# Interface edits in a nanobody against a bacterial nucleotidyl transferase domain protein

The target is a bacterial polymerase nucleotidyl transferase domain-containing protein.

Target sequence: MKTSIDKAREYADVLRTKLGARLMSVVLFGSQARGDAREGSDYDFLVVVDKRTQDVREAVLDAGVEMLNRYDQLFGALLYSEAEWQESRRFPIGWNIQREGIVL

Starting nanobody, numbered sequentially rather than by an antibody scheme: DVQLVESGGGLVQPGGSLRLSCAASGRTFSKYYMGWFRQAPGKEREFVVAITTDGNTYDAVSLEGRFTISRDNAKNTVYLQINSLRPEDTAVYYCASLLYIAADLSEVEEGAAYWGQGTLVTVSS

Folding the sequences together gives this model.
């Protein structure tokens, strides 16, 4: 039986396969990262890429669809470029992810 | 697949309020981030507000908090409450299911998987 973290790592692996070097970081956050998720709860990820080009955006969409089809659960993402993430670390959303996130 | 049907559009006066509904069918609604978008005549479609499955919201800064999204998972329905309506809010309003939310809110549309057909809101001057 796969744990929540096993499924989260699986999503990260799908992203790595599709994005290669374009993928800078994948961070699980929200209820799954805090350990207070209910059974069947969705996943929240920060996905940081070098640039949010169209092919990168399509790959992230496809990864989400693949995981949804696999588990019937949303593997939802906040999709940031490296530059955008550096700016967001200065605001509450960035603080929350930095505080509770699990780097995958 | 998800099918989305918006309703609740119509003619309203400036300063008024309106509540739009988006009924989802197909896969369970709780499996998607959801968003509202709008397209004014002659303009590109723009992001209004989104909600995660846990109820966190992301809204376009330029809209000054006049737009509130909510969801009712038991009814597979998302709502858009529009307050203090202005003539520039005249647009076709679309709901969409999202697999991701881009950091640049002008580009949130790229994360949309499924779209409704839209409902027209007209704010008379």
């Amino acid at each position: 039986m796969k744990t929540s973290i096993d499924k989260a790592r699986e999503y990260a692996d799908v992203l790595r396969t599709k994005l290669g070097a374009r993928l800078m970081s994948v961070v699980l956050f929200g209820s799954q990262a805090r350990g207070d998720a209910r059974e069947g709860s969705d996943y929240d990820f920060l996905v940081v890429v070098d640039k949010r080009t169209q092919d990168v955006r399509e790959a992230v969409l496809d990864a989400g669809v693949e995981m949804l089809n696999r588990y019937d659960q949303l593997f939802g993402a906040l999709l940031y470029s490296e530059a955008e993430w550096q700016e967001s670390r200065r605001f509450p959303i960035g603080w929350n992810i930095q505080r509770e996130g699990i780097v995958l | 697949d998800v099918q989305l049907v918006e309703s609740g559009g119509g003619l309203v006066q400036p300063g008024g309020s309106l509540r739009l509904s988006c009924a989802a069918s197909g896969r369970t609604f709780s499996k998607y981030y959801m968003g509202w978008f709008r397209q004014a005549p002659g303009k590109e479609r723009e992001f209004v507000v989104a909600i995660t499955t846990d109820g966190n919201t992301y809204d376009a800064v330029s809209l000054e908090g006049r737009f509130t999204i909510s969801r009712d998972n038991a009814k597979n329905t998302v709502y858009l409450q529009i307050n203090s309506l202005r003539p520039e809010d005249t647009a076709v309003y679309y709901c969409a299911s999202l697999l991701y939310i881009a950091a640049d809110l002008s580009e949130v549309e790229e994360g949309a998987a499924y779209w409704g057909q839209g409902t027209l809101v007209t704010v008379s001057s």

All structures and effects on binding described here are computed, and none has been measured.

## CDR1 and CDR3 against the target's strands and helices

The first mutant has glutamine in place of Tyr33 and isoleucine in place of Ala103. Tyr33 hydrogen-bonds to target Asp44 and rests on Leu74 and Gly76, while Ala103 pairs its backbone with target Leu79 and touches Tyr80 and Glu84. In the prediction, this mutant seems to bind less strongly than the starting design, which remains the baseline. No reliable pose emerges, so the contacts cannot explain the loss.

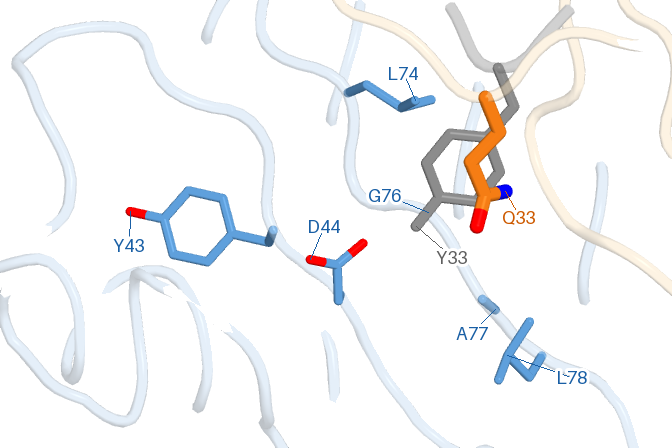
Glutamine (orange) in place of binder Tyr33 (gray), with target residues including Asp44, Leu74 and Gly76 in blue. These views use one predicted model apiece and draw its polar contacts as dashes; the text goes by what most predictions agree on, which may be fewer bonds.

The next mutant has isoleucine in place of Leu99 and phenylalanine in place of Tyr100. Leu99 touches target Leu61 and Val65, and Tyr100 sits among target Arg57, Val60, Leu61, Ala77 and Leu79. The mutant behaves in the model as an improved binder and becomes the baseline. Ile99 adds contact with target Gly64 and a backbone hydrogen bond to Ala77, while Phe100 keeps the tyrosine's neighbors. This largely nonpolar pocket may prefer a ring without a hydroxyl, although either edit could account for the gain.

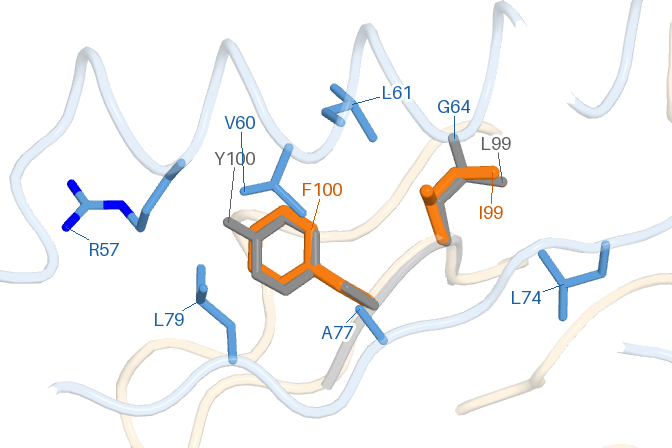
Isoleucine in place of Leu99 and phenylalanine in place of Tyr100, with target Arg57, Leu61, Gly64, Ala77 and Leu79.

Serine in place of Tyr32 comes with leucine in place of Ala113. Tyr32 lies against target Leu68, and Ala113 has no consistent partner. The prediction marks this as probably a better binder, and both edits are kept. Ser32 touches target Leu74, and Leu113 grazes target Val65 and Leu68. Binder Arg27, Tyr33 and Glu107 gain packing against target Asp72, Asp44 and Arg57, respectively, while Ile99 leaves target Val65. The loops may settle more favorably, but neither edit is isolated.

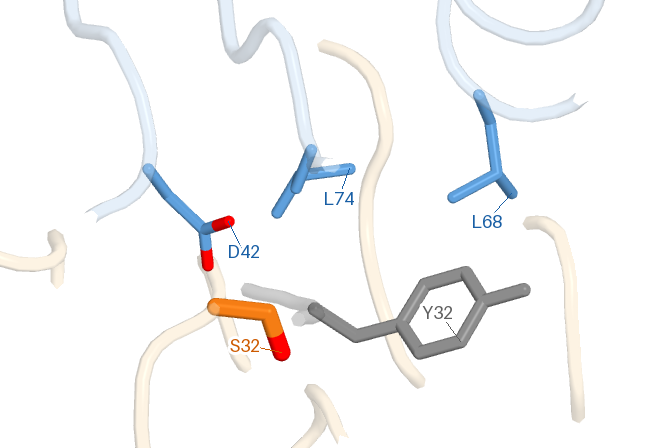
Serine in place of Tyr32, with target Asp42, Leu68 and Leu74.

Consider glycine in place of Tyr33, which now hydrogen-bonds to target Asp44 and lies against Asp44, Gly76 and Ala77. Relative to the baseline, predicted affinity is greatly lowered, and the edit is dropped. Gly33 only brushes target Leu74. The tyrosine probably does two jobs, covering the strand surface with its ring and offering a hydroxyl to the carboxylate.

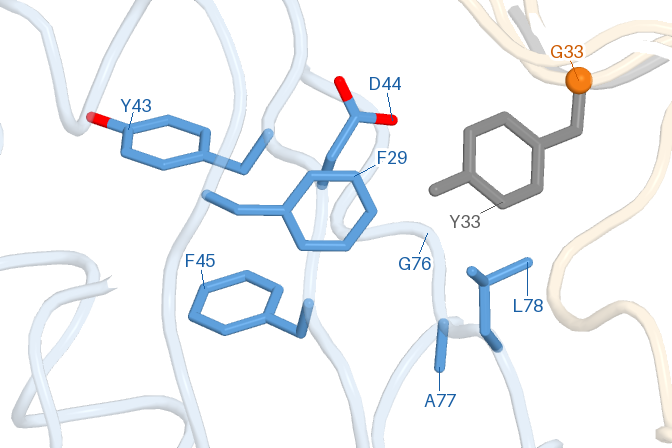
Glycine in place of Tyr33, with target Asp44, Gly76 and Ala77.

## Around target Leu78 and the arginines

Phenylalanine in place of Tyr58 alters a CDR2 residue that rests on target Leu78. The computed effect on binding is favorable, and the edit joins the baseline. Phe58 keeps that contact, and binder Asn56 now reaches target Ile93. Removing the hydroxyl plausibly helps CDR2 settle against these hydrophobic side chains.

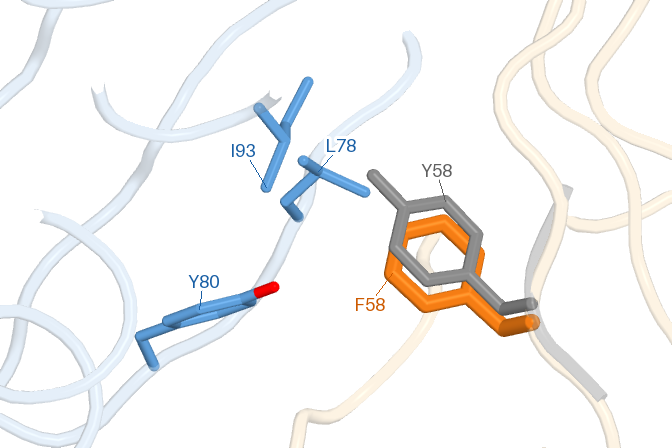
Phenylalanine in place of Tyr58, with target Leu78, Tyr80 and Ile93.

Arginine in place of Ala102 changes a residue in light contact with target Arg52 and Leu79. The model says this greatly weakens the interface, so alanine stays. Arg102 lies close to target Arg52 and presses against Arg57. Binder Glu107 loses its salt bridge to the former and its packing against the latter. Repulsion in an already positive patch is the likely cause.

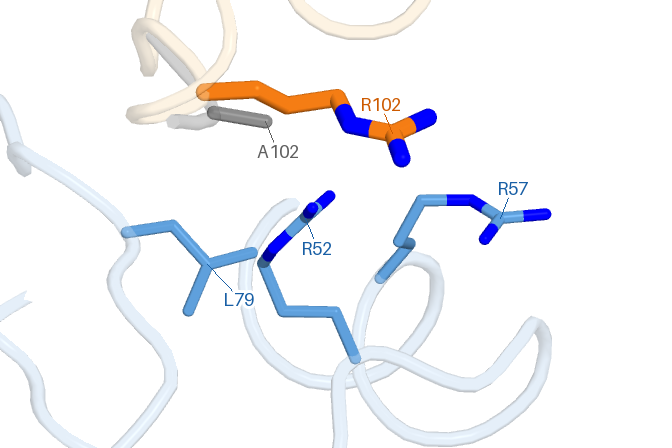
Arginine in place of Ala102, with target Arg52, Arg57 and Leu79.

## The CDR1 aromatics and the flank of CDR3

Leucine in place of binder Phe29 is paired with methionine in place of Gly111. Phe29 contacts target Leu68, and Gly111 skims target Leu61. This mutant seems, by prediction, to bind far less strongly than the baseline and is set aside. Neither new side chain holds a steady contact, and binder Ser32 loses target Leu74. Lost aromatic packing or reduced backbone freedom at position 111 could be responsible.

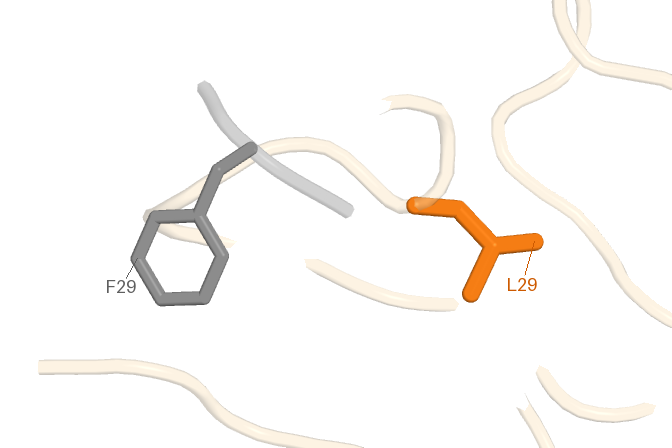
Leucine in place of binder Phe29, with the old binder overlaid on the new pose and no target residue near enough to draw.

Another mutant has leucine in place of Tyr33 and aspartate in place of Gly111. The tyrosine engages target Asp44, Gly76 and Ala77, and the glycine just reaches target Leu61. It behaves in the model as a severely compromised binder and is not kept. Leu33 retains only target Gly76. Asp111 forms a salt bridge with target Arg57, but binder Glu107 and Glu110 stop packing there, and Glu107 loses its bridge to target Arg52. The new charge may merely displace existing partners, while leucine cannot replace the tyrosine's hydrogen bond.

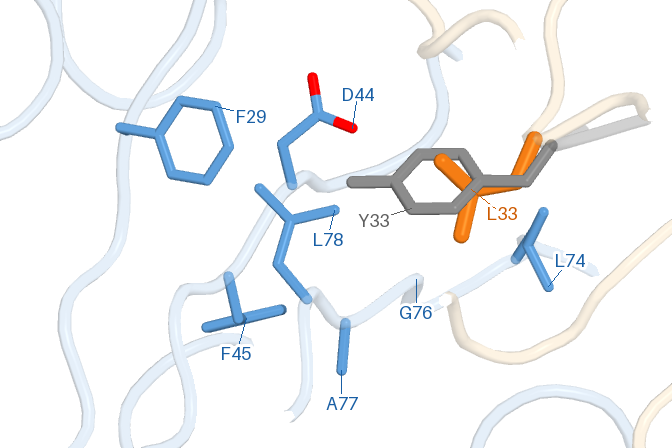
Leucine in place of Tyr33, with target Asp44, Gly76 and Ala77.

## The CDR3 core beside target Leu61

Leucine in place of Asn56 accompanies tryptophan in place of Ile99. Asn56 touches target Ile93, while Ile99 sits against target Leu61 and Gly64 and pairs its backbone with Ala77. The prediction marks this as probably a much worse binder, and the baseline stands. Both positions keep their contacts, and Trp99 also reaches target Val65, Leu68 and Leu74. These contacts do not explain the loss, though the bulky ring may fit awkwardly against the helix.

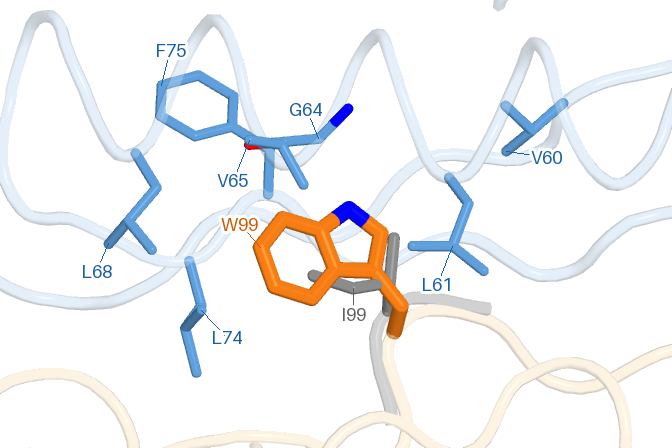
Tryptophan in place of Ile99, with target Leu61, Gly64, Val65, Leu68 and Leu74.

Consider tyrosine in place of Ile99, a single edit at the same contact with target Leu61, Gly64 and Ala77. Predicted affinity falls far below the baseline, so isoleucine stays. Tyr99 preserves those contacts and adds a hydrogen bond to the backbone of target Gly64. Again no lost contact accounts for the result, which suggests that the site suits a compact aliphatic shape better than a ring.

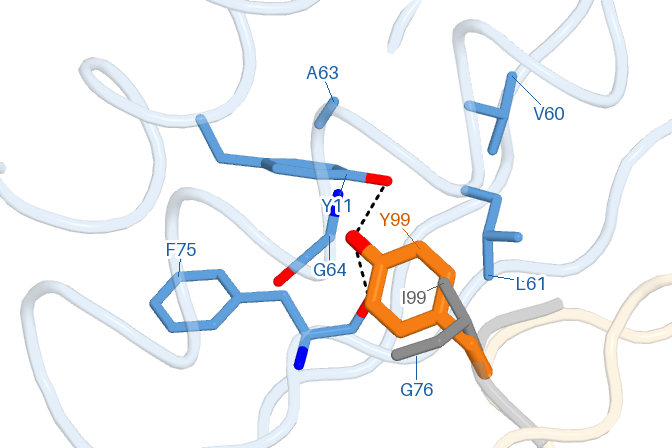
Tyrosine in place of Ile99, with target Val60, Leu61, Ala63 and Gly64.

Tyrosine in place of Ser32 is combined with phenylalanine in place of Ile99. The serine touches target Leu74, and the isoleucine's side chain meets target Leu61 and Gly64. The computed effect is strongly unfavorable, and neither edit is retained. Tyr32 returns to target Leu68, Phe99 covers the same residues as the tryptophan, and binder Tyr33 loses packing against target Asp44. The result fits a poor tolerance for rings at position 99, although Tyr32 may contribute.

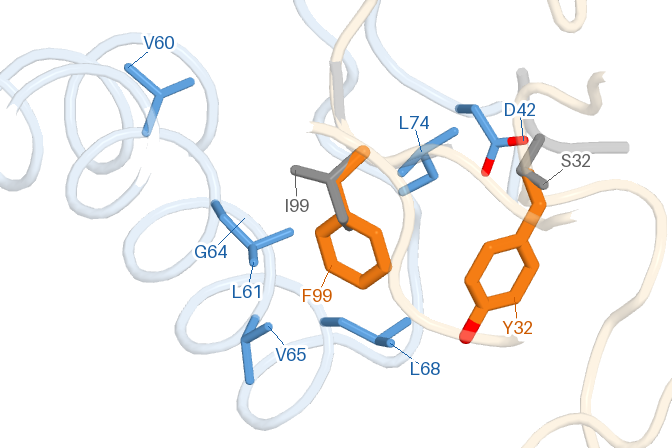
Phenylalanine in place of Ile99 and tyrosine in place of Ser32, with target Leu61, Gly64, Leu68 and Leu74.

The next mutant has tyrosine in place of both Phe100 and Asp104. Phe100 occupies the pocket of target Arg57, Val60, Leu61, Ala77 and Leu79, and Asp104 grazes target Arg52 and Glu84. The model says the pair greatly weakens the interface, and it is dropped. Tyr100 has unchanged neighbors, and Tyr104 lies against target Arg52 and Glu84. The contacts show no clear cause, but burying a hydroxyl at 100 or losing a negative charge near the arginine could be costly.

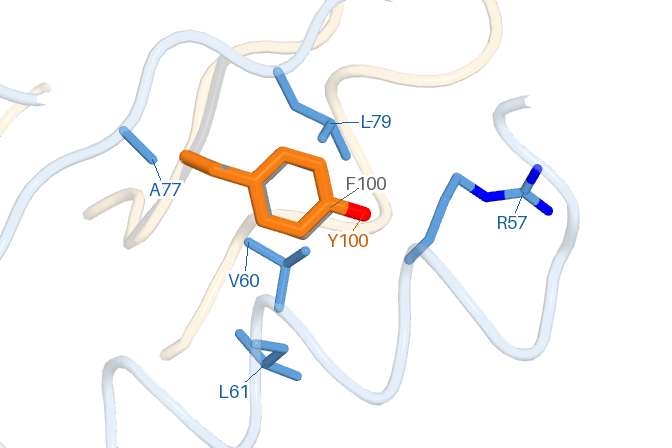
Tyrosine in place of Phe100, with target Arg57, Val60, Leu61, Ala77 and Leu79.

Arginine in place of Phe100, in that same pocket, comes with phenylalanine in place of Ile101. Ile101 rests on target Leu78 and makes backbone hydrogen bonds with Ala77 and Leu79. The modelled mutant seems to bind far less strongly than the baseline and is discarded. Its position on the target is too uncertain to assign contacts. A charge in a mostly nonpolar pocket beside target Arg57 is a plausible liability, as is extra bulk on the paired strand.

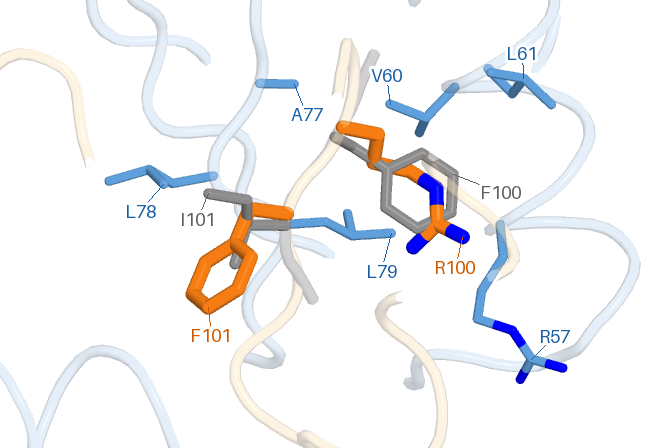
Arginine in place of Phe100 and phenylalanine in place of Ile101, with target Arg57, Leu61, Ala77, Leu78 and Leu79.

## The target's basic and acidic patches

Histidine in place of Glu107 changes a residue that forms salt bridges with target Arg52 and Arg57 and lies against the latter. The mutant behaves in the prediction as a compromised binder, so glutamate stays. His107 still touches target Arg57 but makes neither bridge. Binder Asp104 picks up a bridge to target Arg52, apparently too little to offset a mostly neutral side chain at 107.

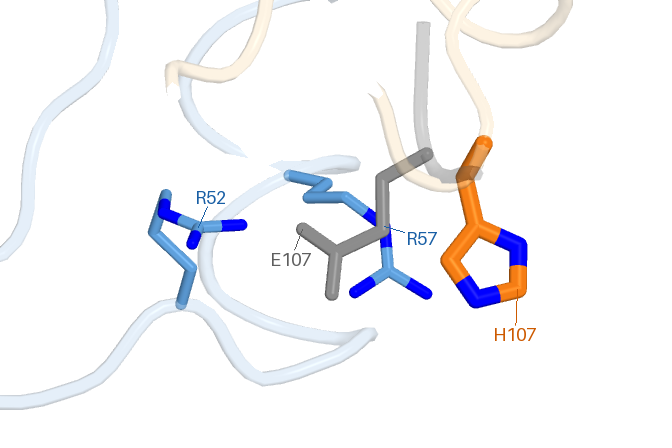
Histidine in place of Glu107, with target Arg52 and Arg57.

Glycine in place of Ser32 removes a side chain that touches target Leu74. The prediction marks this as probably a better binder, and it becomes the baseline. The Gly32 backbone hydrogen-bonds to target Asp42, which binder Thr53 now also touches. Thr53 gives up its hydrogen bond to target Asp44, while binder Asp54 gains a backbone hydrogen bond there. Glycine's small size and flexibility probably let the main chain approach this acidic patch.

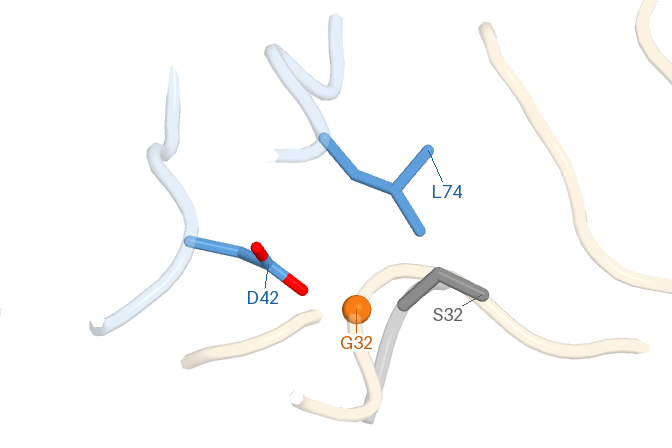
Glycine in place of Ser32, with target Asp42 and Leu74.

Consider tyrosine in place of Gly32 together with proline in place of Tyr33. The glycine bonds to target Asp42, and Tyr33 hydrogen-bonds to target Asp44 and the Gly76 backbone while also covering Ala77. Predicted affinity is sharply lowered, and the baseline is unchanged. Both new residues touch only target Leu74, and binder Asp54 loses its backbone bond to target Asp44. Loss of this hydrogen-bond network is the likely reason, and proline may also constrain the loop.

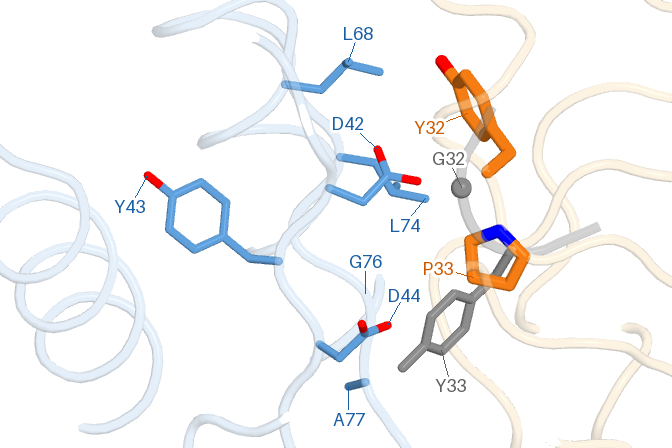
Proline in place of Tyr33 and tyrosine in place of Gly32, with target Asp42, Asp44, Leu74 and Gly76.

Another mutant has tyrosine in place of both Thr52 and Gly111. Binder Thr52 lightly touches target Asp44 and Leu78, and Gly111 skims target Leu61. The computed effect is strongly unfavorable, and both edits are dropped. No dependable pose is available to explain it, though either site may lack room for a large ring.

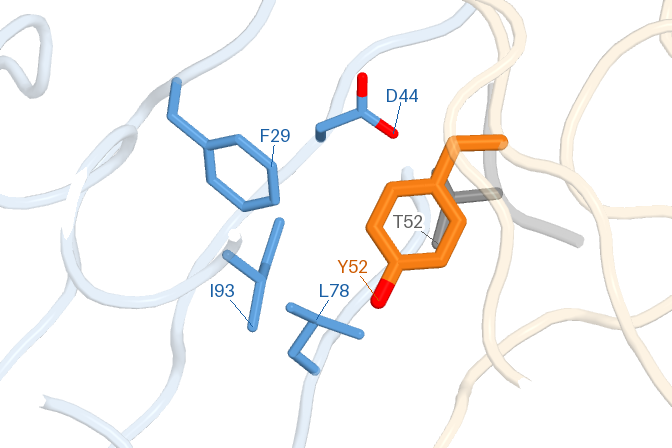
Tyrosine in place of binder Thr52, with target Phe29, Asp44, Leu78 and Ile93.

## The whole interface

The best design carries Gly32, Phe58, Ile99, Phe100 and Leu113. It is predicted to bind far better than the starting nanobody, with a confidently modelled interface.

Final sequence: DVQLVESGGGLVQPGGSLRLSCAASGRTFSKGYMGWFRQAPGKEREFVVAITTDGNTFDAVSLEGRFTISRDNAKNTVYLQINSLRPEDTAVYYCASLIFIAADLSEVEEGALYWGQGTLVTVSS

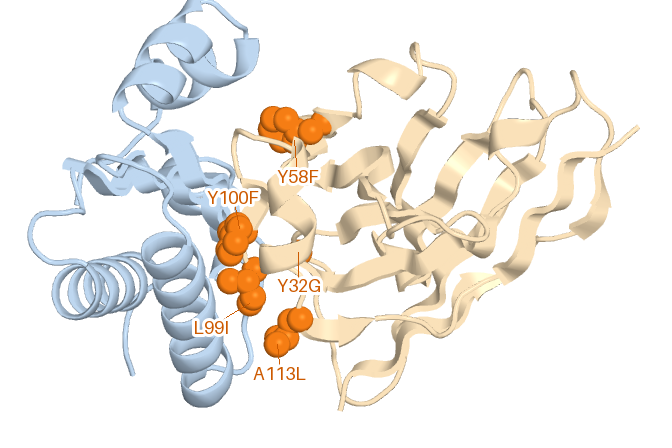
The final complex, with the target pale blue, the binder pale orange and side chains that differ from the start as orange spheres.

The predictions favor a CDR3 whose backbone at positions 99, 101 and 103 pairs with the target strand at Ala77 and Leu79. Along it, they favor a compact aliphatic residue at 99 against target Leu61 and Gly64, and phenylalanine at 100 in the adjoining pocket, although Phe100 is never tested alone. Hydrophobic Ile101 and Phe58 cover target Leu78. Leu113 meets target Val65, but its separate benefit is unknown.

At the polar edges, the predictions favor glycine at binder position 32 beside target Asp42, tyrosine at 33 to bond with target Asp44, and an acidic residue at 107 to bridge target Arg52 and Arg57, with binder Glu110 also engaging the latter.

They disfavor replacing binder Tyr33, placing a ring at 99, putting arginine at 102 or removing the charge at 107. Larger residues at 111 appear only in paired edits predicted to bind far worse, so glycine is the cautious choice there. Additional contacts alone do not ensure better predicted binding, and matching this target's shape and charge appears to matter more.